# Nanobody variants against a gamma-butyrobetaine hydroxylase-like domain

The target was the gamma-butyrobetaine hydroxylase-like N-terminal domain-containing protein from Acuticoccus.

Target sequence: MQPIPWPTRLTVNRDHSVLTVDYDDGTRHAVSAELLRVMTPSAERTGHGARQVIGGKRGVTIRSIDPVGRYAVRIGFDDGHDTGLYTFETLHNLGTSPDELFAAYEAELAKVALSRDRPGIAPAPS

Starting nanobody, numbered sequentially along the chain: DVQLVESGGGLVQPGGSLRLSCAASGFTSSDYTLGWFRQAPGKEREFIGAIQVLSGLPFYAVSVKGRFTISRDNSKNTLYLQMNSLRPEDTAVYYCAAASGGALPYDESFDYWGQGTLVTVSS

A model of the two together, with the target as the first chain:
């Protein structure tokens, strides 16, 4: 595991759809609210025993970002989900290859008969 | 140049309320963050909360969430801090601060600072 750079700035765009994170090494990541939401580190997704795939989150927006300690933020969304604690390491991982993560997520949605528009939660396919 | 001027500090009884103002000027874009910090004697400066002007998204320190509210006048560059249920531990110099773009909840993330306004909550 590579050490991550330190974030210097967190910015949310005007329509609350994208979180931008600037780092002290000059890296700038943009992570969509949808990707943040469907990759939530909360028990909703990480589940005891089986990881879940979450559908129906197209167009979700960020409603709050609250610092927790010096290493994480709690992110709330307009669908009422606010239990995800995103470490700066987690944010960095999401921002490194967001298109790959999103494509893999879309493939999982199709396998469990969900979509970005069809709400639901299902165990991830093996 | 960016200038920040706090006002509204004073003496208040425990359980009371106080509203601080920060007049902000000199910004060349709407992509900045305005925030409040406080510093009690002999202690490090403490983040209270901030608002990203472009998005309107507020951030609050856990220690004040629910008691303090940050707001901004949409017709001018004035940041407010509404402080309710004040305690003697809230006694401090309160600083307005600003950063270009978004900011993290530490004082090194903020580039511009006011001179501060004193709030005293008597026991």
């Amino acid at each position: 595991m590579q050490p991550i750079p330190w974030p210097t700035r967190l910015t949310v765009n005007r329509d609350h759809s994208v979180l931008t994170v600037d780092y002290d090494d000059g890296t700038r990541h943009a992570v969509s609210a949808e990707l943040l939401r469907v990759m939530t580190p909360s028990a909703e997704r990480t589940g005891h025993g089986a990881r879940q795939v979450i559908g129906g989150k197209r167009g979700v927006t960020i409603r709050s970002i609250d610092p927790v300690g010096r290493y994480a933020v709690r992110i709330g969304f307009d669908d009422g989900h606010d239990t995800g604690l995103y470490t700066f390491e987690t944010l960095h991982n999401l921002g490194t290859s967001p298109d790959e993560l999103f494509a893999a997520y879309e493939a999982e949605l199709a396998k469990v008969a969900l979509s970005r528009d069809r709400p639901g939660i299902a165990p991830a396919p093996s | 140049d960016v200038q920040l001027v706090e006002s509204g500090g004073g003496l208040v009884q425990p359980g009371g309320s106080l509203r601080l103002s920060c007049a902000a000027s000199g910004f060349t874009s709407s992509d900045y963050t305005l925030g409040w910090f406080r510093q009690a004697p002999g202690k490090e400066r403490e983040f209270i909360g901030a608002i990203q002007v472009l998005s309107g998204l507020p951030f609050y320190a856990v220690s004040v969430k629910g008691r303090f509210t940050i707001s901004r006048d949409n017709s001018k560059n004035t940041l407010y801090l509404q402080m309710n249920s004040l305690r003697p531990e809230d006694t401090a110099v309160y600083y307005c601060a600003a950063a270009s773009g978004g900011a993290l909840p530490y004082d090194e993330s903020f580039d511009y600072w006011g001179q501060g306004t004193l709030v005293t909550v008597s026991s």

Every structure and binding outcome described here was predicted by computation, and none was measured.

## The CDR3 and CDR2 loops

Y106G was predicted to weaken binding relative to the starting sequence, which served as the first working design. Y106, in the binder's CDR3, had rested against target R70, and the glycine variant could not be placed reliably on the target. Losing the side chain and loosening the backbone may both have contributed.

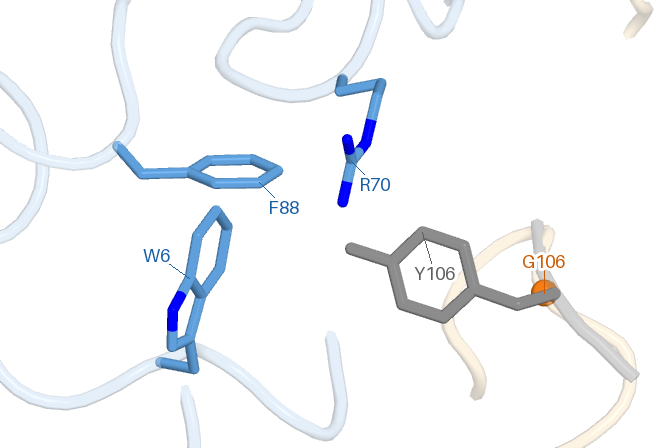
Y106G near target W6, R70 and F88, with the old side chain in gray, the new residue in orange and target residues in blue. Dashes in these pictures mark polar contacts in a single prediction; the text counts only contacts that most of the models share.

S100D probably made a worse binder, according to the prediction. Serine and aspartate at this CDR3 position both formed a backbone hydrogen bond to target R9. An acid beside an arginine might seem attractive, but no salt bridge appeared, and the contacts did not explain the loss.

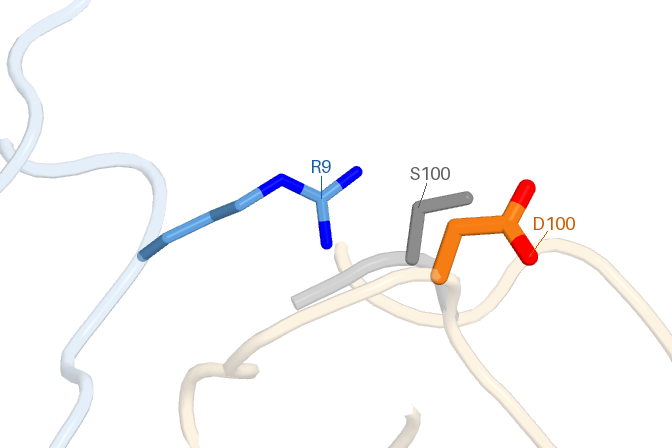
S100D beside target R9.

L54F, when placed in the working design, left predicted binding about where it was. This CDR2 leucine only grazed target R14, whereas phenylalanine lay against it more fully. The added contact brought no evident benefit, so leucine stayed.

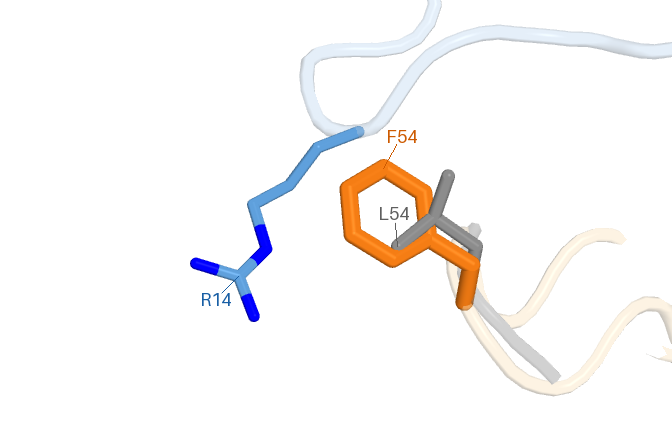
L54F beside target R14.

With L104H in place, the modelled binder fell far short of the working design. L104 in CDR3 had nestled against target P7, T8 and L10, and the histidine design had no dependable bound arrangement. A polar ring was probably a poor substitute for leucine on this largely nonpolar patch.

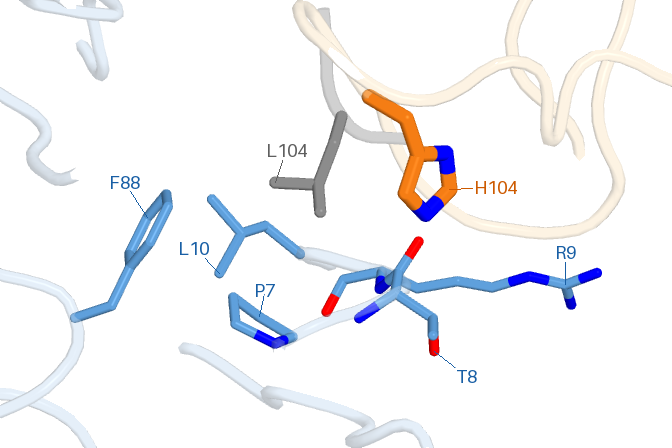
L104H laid onto the earlier design's pose, with target P7, T8, R9, L10 and F88.

Predicted binding after G102P was sharply reduced. The backbone of this CDR3 glycine had hydrogen-bonded to target T11, while the proline variant gave no trustworthy complex. Proline lacks an amide hydrogen and restricts backbone angles, either of which could have disrupted the loop's fit along the target strand.

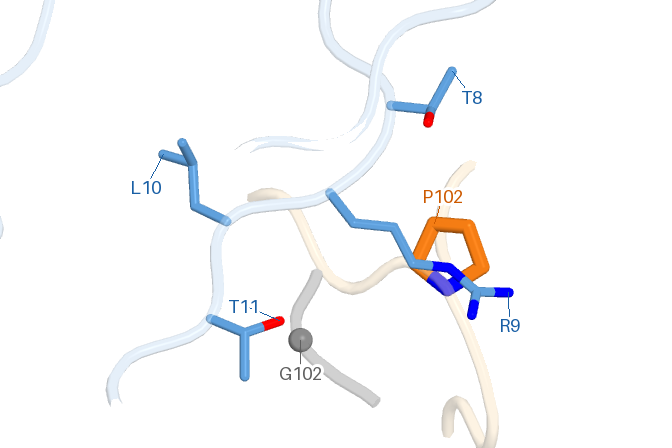
G102P laid onto the earlier design's pose, with target T8, R9, L10 and T11.

Q52P probably impaired binding, and the computed loss was large. Q52 in CDR2 had hydrogen-bonded to the backbone of target L10 and V12; with proline, the binder's position became uncertain. Proline cannot supply those side-chain bonds and may also have distorted the loop.

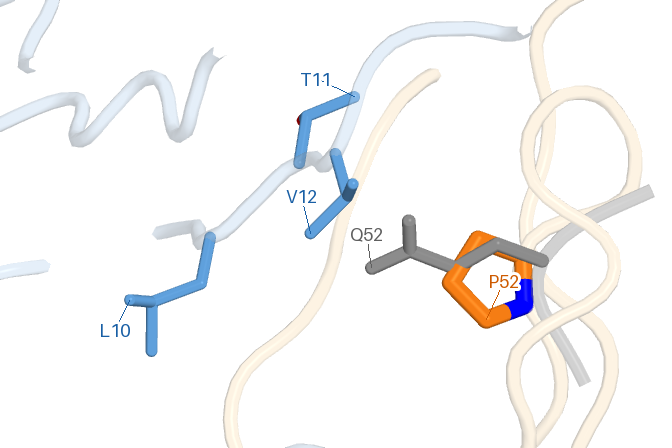
Q52P with target L10, T11 and V12.

## The target strand at S64 to P67 and the loop at H16

P58T had no appreciable effect on predicted binding. The CDR2 proline made only glancing contact with target I65 and D66, and threonine brushed I65 alone. Neither appeared to contribute much, and the starting sequence remained the working design.

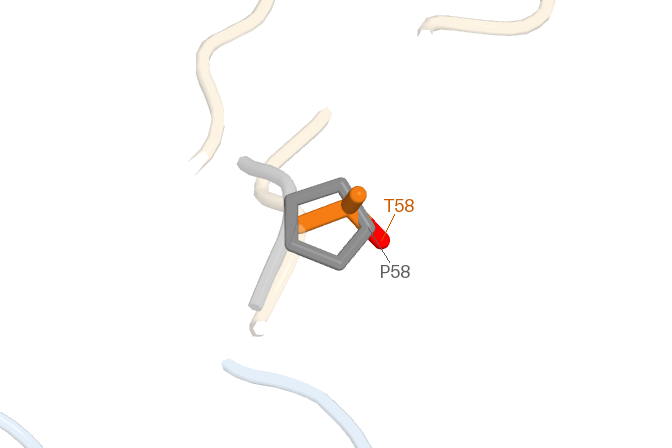
P58T, with no target residue close enough to be drawn.

P105F gave what was predicted to be a better binder. Proline at this CDR3 position had contacted target P67, while phenylalanine reached P67, V73 and F88. The larger ring plausibly covered hydrophobic surface that proline had left unused. The change was carried into the working design.

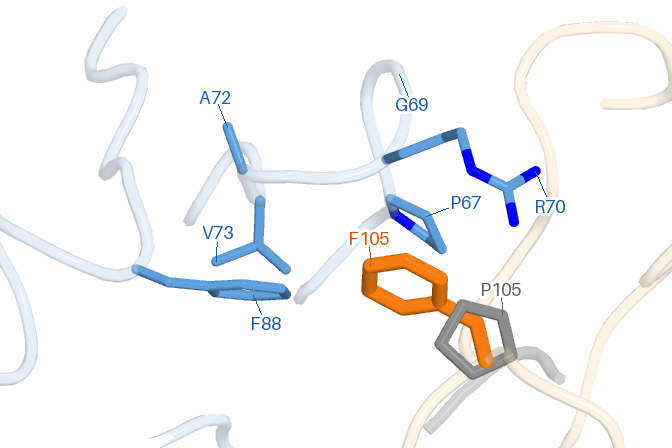
P105F with target P67, G69, R70, A72, V73 and F88.

S55H, introduced into that design, shifted predicted binding strongly for the worse. The CDR2 serine had sat against target V12 and made a backbone hydrogen bond to target H16. No reliable binding mode emerged with histidine, whose larger side chain may have crowded the target loop. Serine was retained.

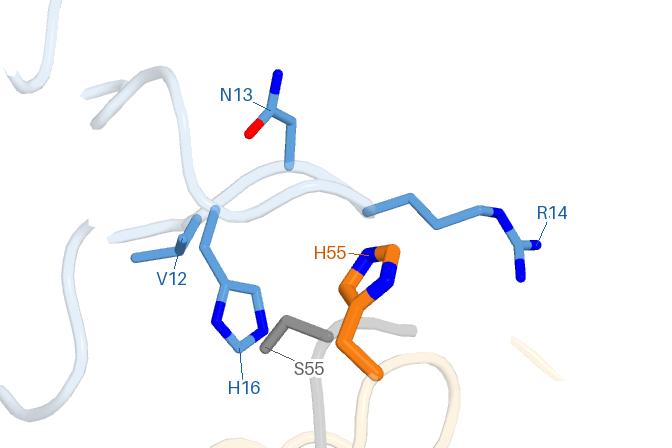
S55H with target V12, N13, R14 and H16.

With P58K in place, the binder was predicted to outbind the working design. Proline had skimmed target I65 and D66, and lysine touched these and S64 just as lightly. Attraction to the negative charge of D66 would fit the lack of benefit from uncharged threonine, but no salt bridge was seen and the contacts did not settle the cause. P58K joined P105F in the working design.

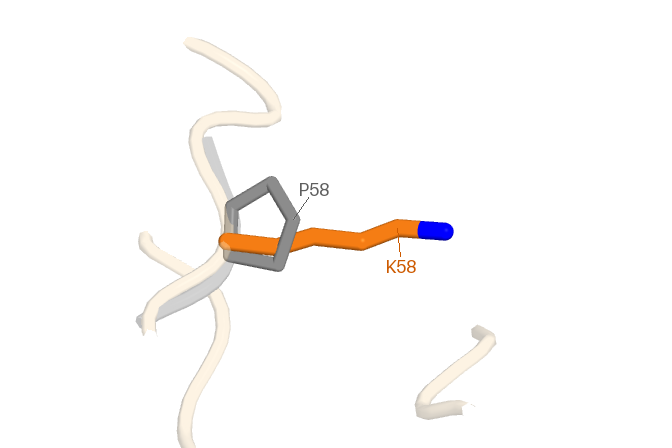
P58K, with no target residue near enough to be shown.

Computed binding after F59S was greatly improved. The CDR2 phenylalanine had leaned on target I65, whereas serine hydrogen-bonded to that residue's backbone. A small hydroxyl group probably suited the accessible backbone of this strand better than a bulky ring did.

The binder's CDR3 contacts, which had shifted since the starting design, also rearranged. G102 gained a backbone-to-backbone hydrogen bond with target L10 and recovered its bond to T11 while giving up one to R9. Binder A103 and S109 lost their bonds to the backbone of target L10 and T8, respectively. The benefit may therefore have extended beyond the new serine bond. F59S was carried forward.

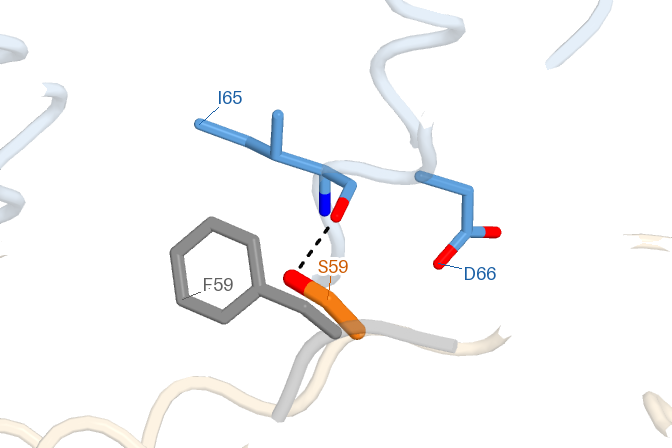
F59S with target I65 and D66.

## The target loop arginines R14 and R70

L54Q probably made no difference to binding, as modelled. Glutamine settled against target R14, which leucine had scarcely reached. As with phenylalanine, fuller contact with this arginine brought no advantage, and the change was not kept.

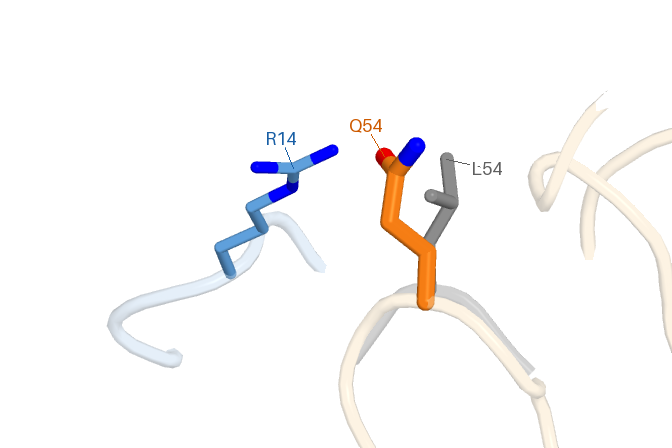
L54Q beside target R14.

Y106I had essentially no effect on predicted binding. In the working design, tyrosine now both lay against target R70 and hydrogen-bonded to its backbone. Isoleucine held no consistent target contact, and the bond between binder G102 and target L10 was also lost. The contacts did not explain this tolerance. Side-chain bulk may have supported the loop in a way glycine could not, although glycine was tested in an earlier design. Tyrosine stayed.

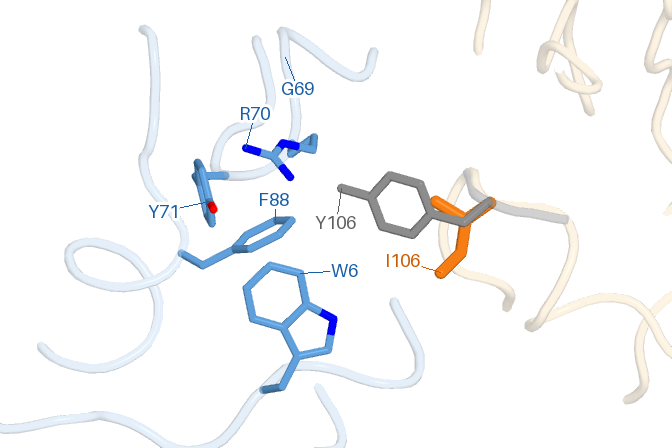
Y106I with target W6, G69, R70, Y71 and F88.

## CDR3 along the target strand at R9 to T11

G102S yielded a probably weaker binder in the prediction. Glycine had used its backbone to hydrogen-bond with target L10 and T11. Serine instead pressed against T11 and bonded to it through its side chain, apparently a poor exchange for the main-chain pairing.

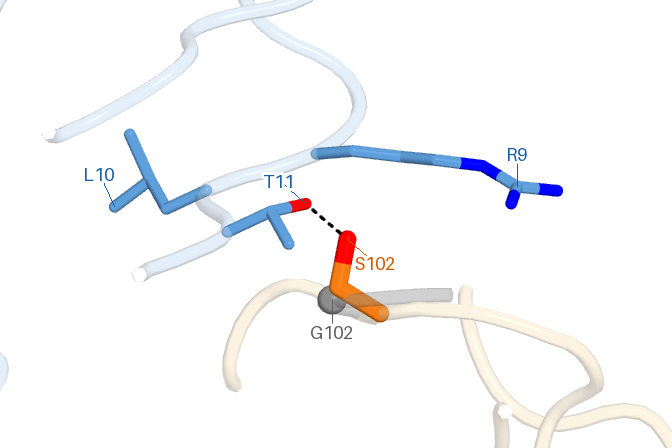
G102S with target R9, L10 and T11.

G102Y, when placed in the working design, shifted predicted binding very unfavorably. Tyrosine kept the backbone bond with target L10 and lay across L10 and T11, but the bond to T11 was gone. Elsewhere, binder F105 lost contact with target L10, and binder Y106 gained contact with target W6. Together with the proline and serine results, this suggested that the loop needed glycine's small size or flexibility to sit closely along the strand.

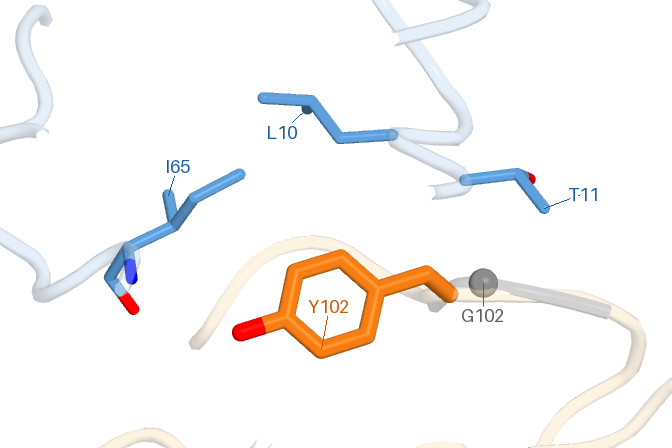
G102Y with target L10, T11 and I65.

With G101M in place, the modelled binder appeared to match the working design. Methionine at this CDR3 position lay along target R9, which glycine had hardly touched, while binder G102 lost its backbone bond with target L10. The gain and loss may have offset each other, and the change was not adopted.

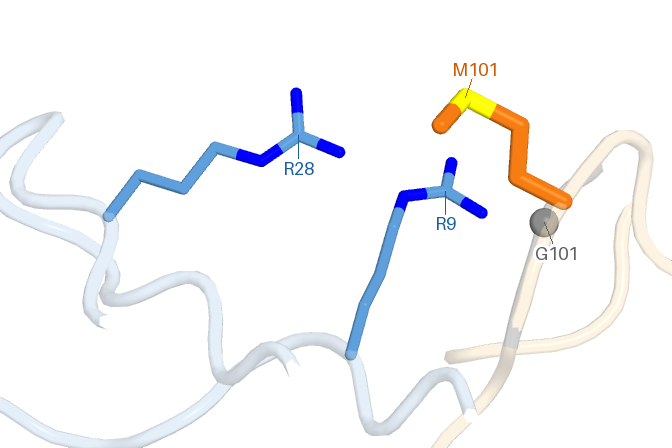
G101M with target R9 and R28.

## The target loops at R70 and N13 to H16

Y106F probably left binding unchanged, going by the prediction. Phenylalanine preserved the contact with target R70 but, lacking a hydroxyl, made no hydrogen bond to its backbone. In line with the isoleucine design, that bond appeared dispensable. The working design kept tyrosine.

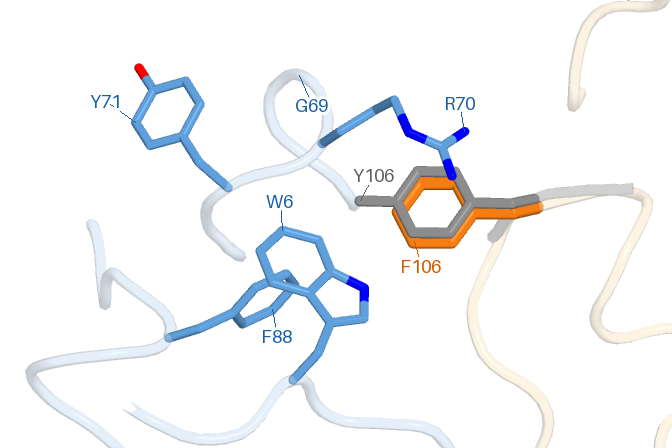
Y106F with target W6, G69, R70, Y71 and F88.

S55W weakened predicted binding. Tryptophan retained serine's backbone bond to target H16 and added contacts with V12, N13 and R14. However, binder Q52 lost its bond to the backbone of target V12, and binder G102 lost its bond to target T11. Crowding could account for both this and the histidine result, though size alone did not explain why histidine fared worse in its earlier background. The change was dropped.

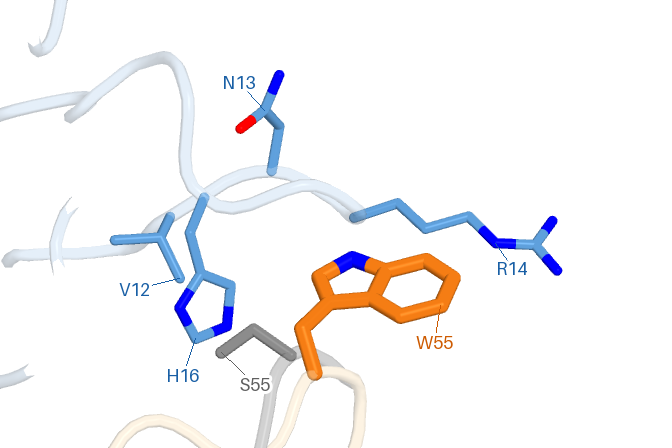
S55W with target V12, N13, R14 and H16.

## The whole interface

The best design overall carried P58K/F59S/P105F and was predicted to bind far better than the starting nanobody, with a confidently modelled interface.

Final sequence: DVQLVESGGGLVQPGGSLRLSCAASGFTSSDYTLGWFRQAPGKEREFIGAIQVLSGLKSYAVSVKGRFTISRDNSKNTLYLQMNSLRPEDTAVYYCAAASGGALFYDESFDYWGQGTLVTVSS

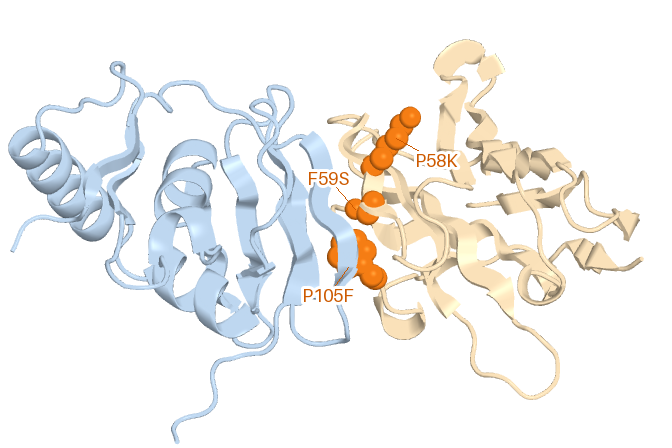
The final complex, with the target in pale blue, the binder in pale orange and the side chains changed by P58K/F59S/P105F as orange spheres.

The predictions favored a binder that hydrogen-bonded to the backbone of two target strands. On one, binder Q52 reached target L10 and V12, and the main chain of binder G102 bonded to L10 and T11. On the other, a small polar serine at binder position 59 engaged the backbone of target I65. Nearby, target D66 formed a salt bridge with framework K65 and a hydrogen bond with the backbone of framework Y60, although neither binder position was varied. Lysine was favored at binder position 58, possibly for its charge.

Hydrophobic side chains carried much of the remaining interface. Leucine at binder position 104 covered target P7, T8 and L10. Phenylalanine at 105 met target L10, I65 and P67 in the final complex, with framework F47 also against P67. Binder position 106 accepted tyrosine, phenylalanine or isoleucine, while the changes tried at 54 and 101 added contact without predicted benefit.

The predictions argued against replacing binder G102, and against proline at 52, bulky rings at 55, aspartate at 100, histidine at 104 and glycine at 106. They favored added bulk where it reached the hydrophobic surface around target P67, and small residues at binder positions 55, 59 and 102, where hydrogen bonds involving the backbone held the two chains close.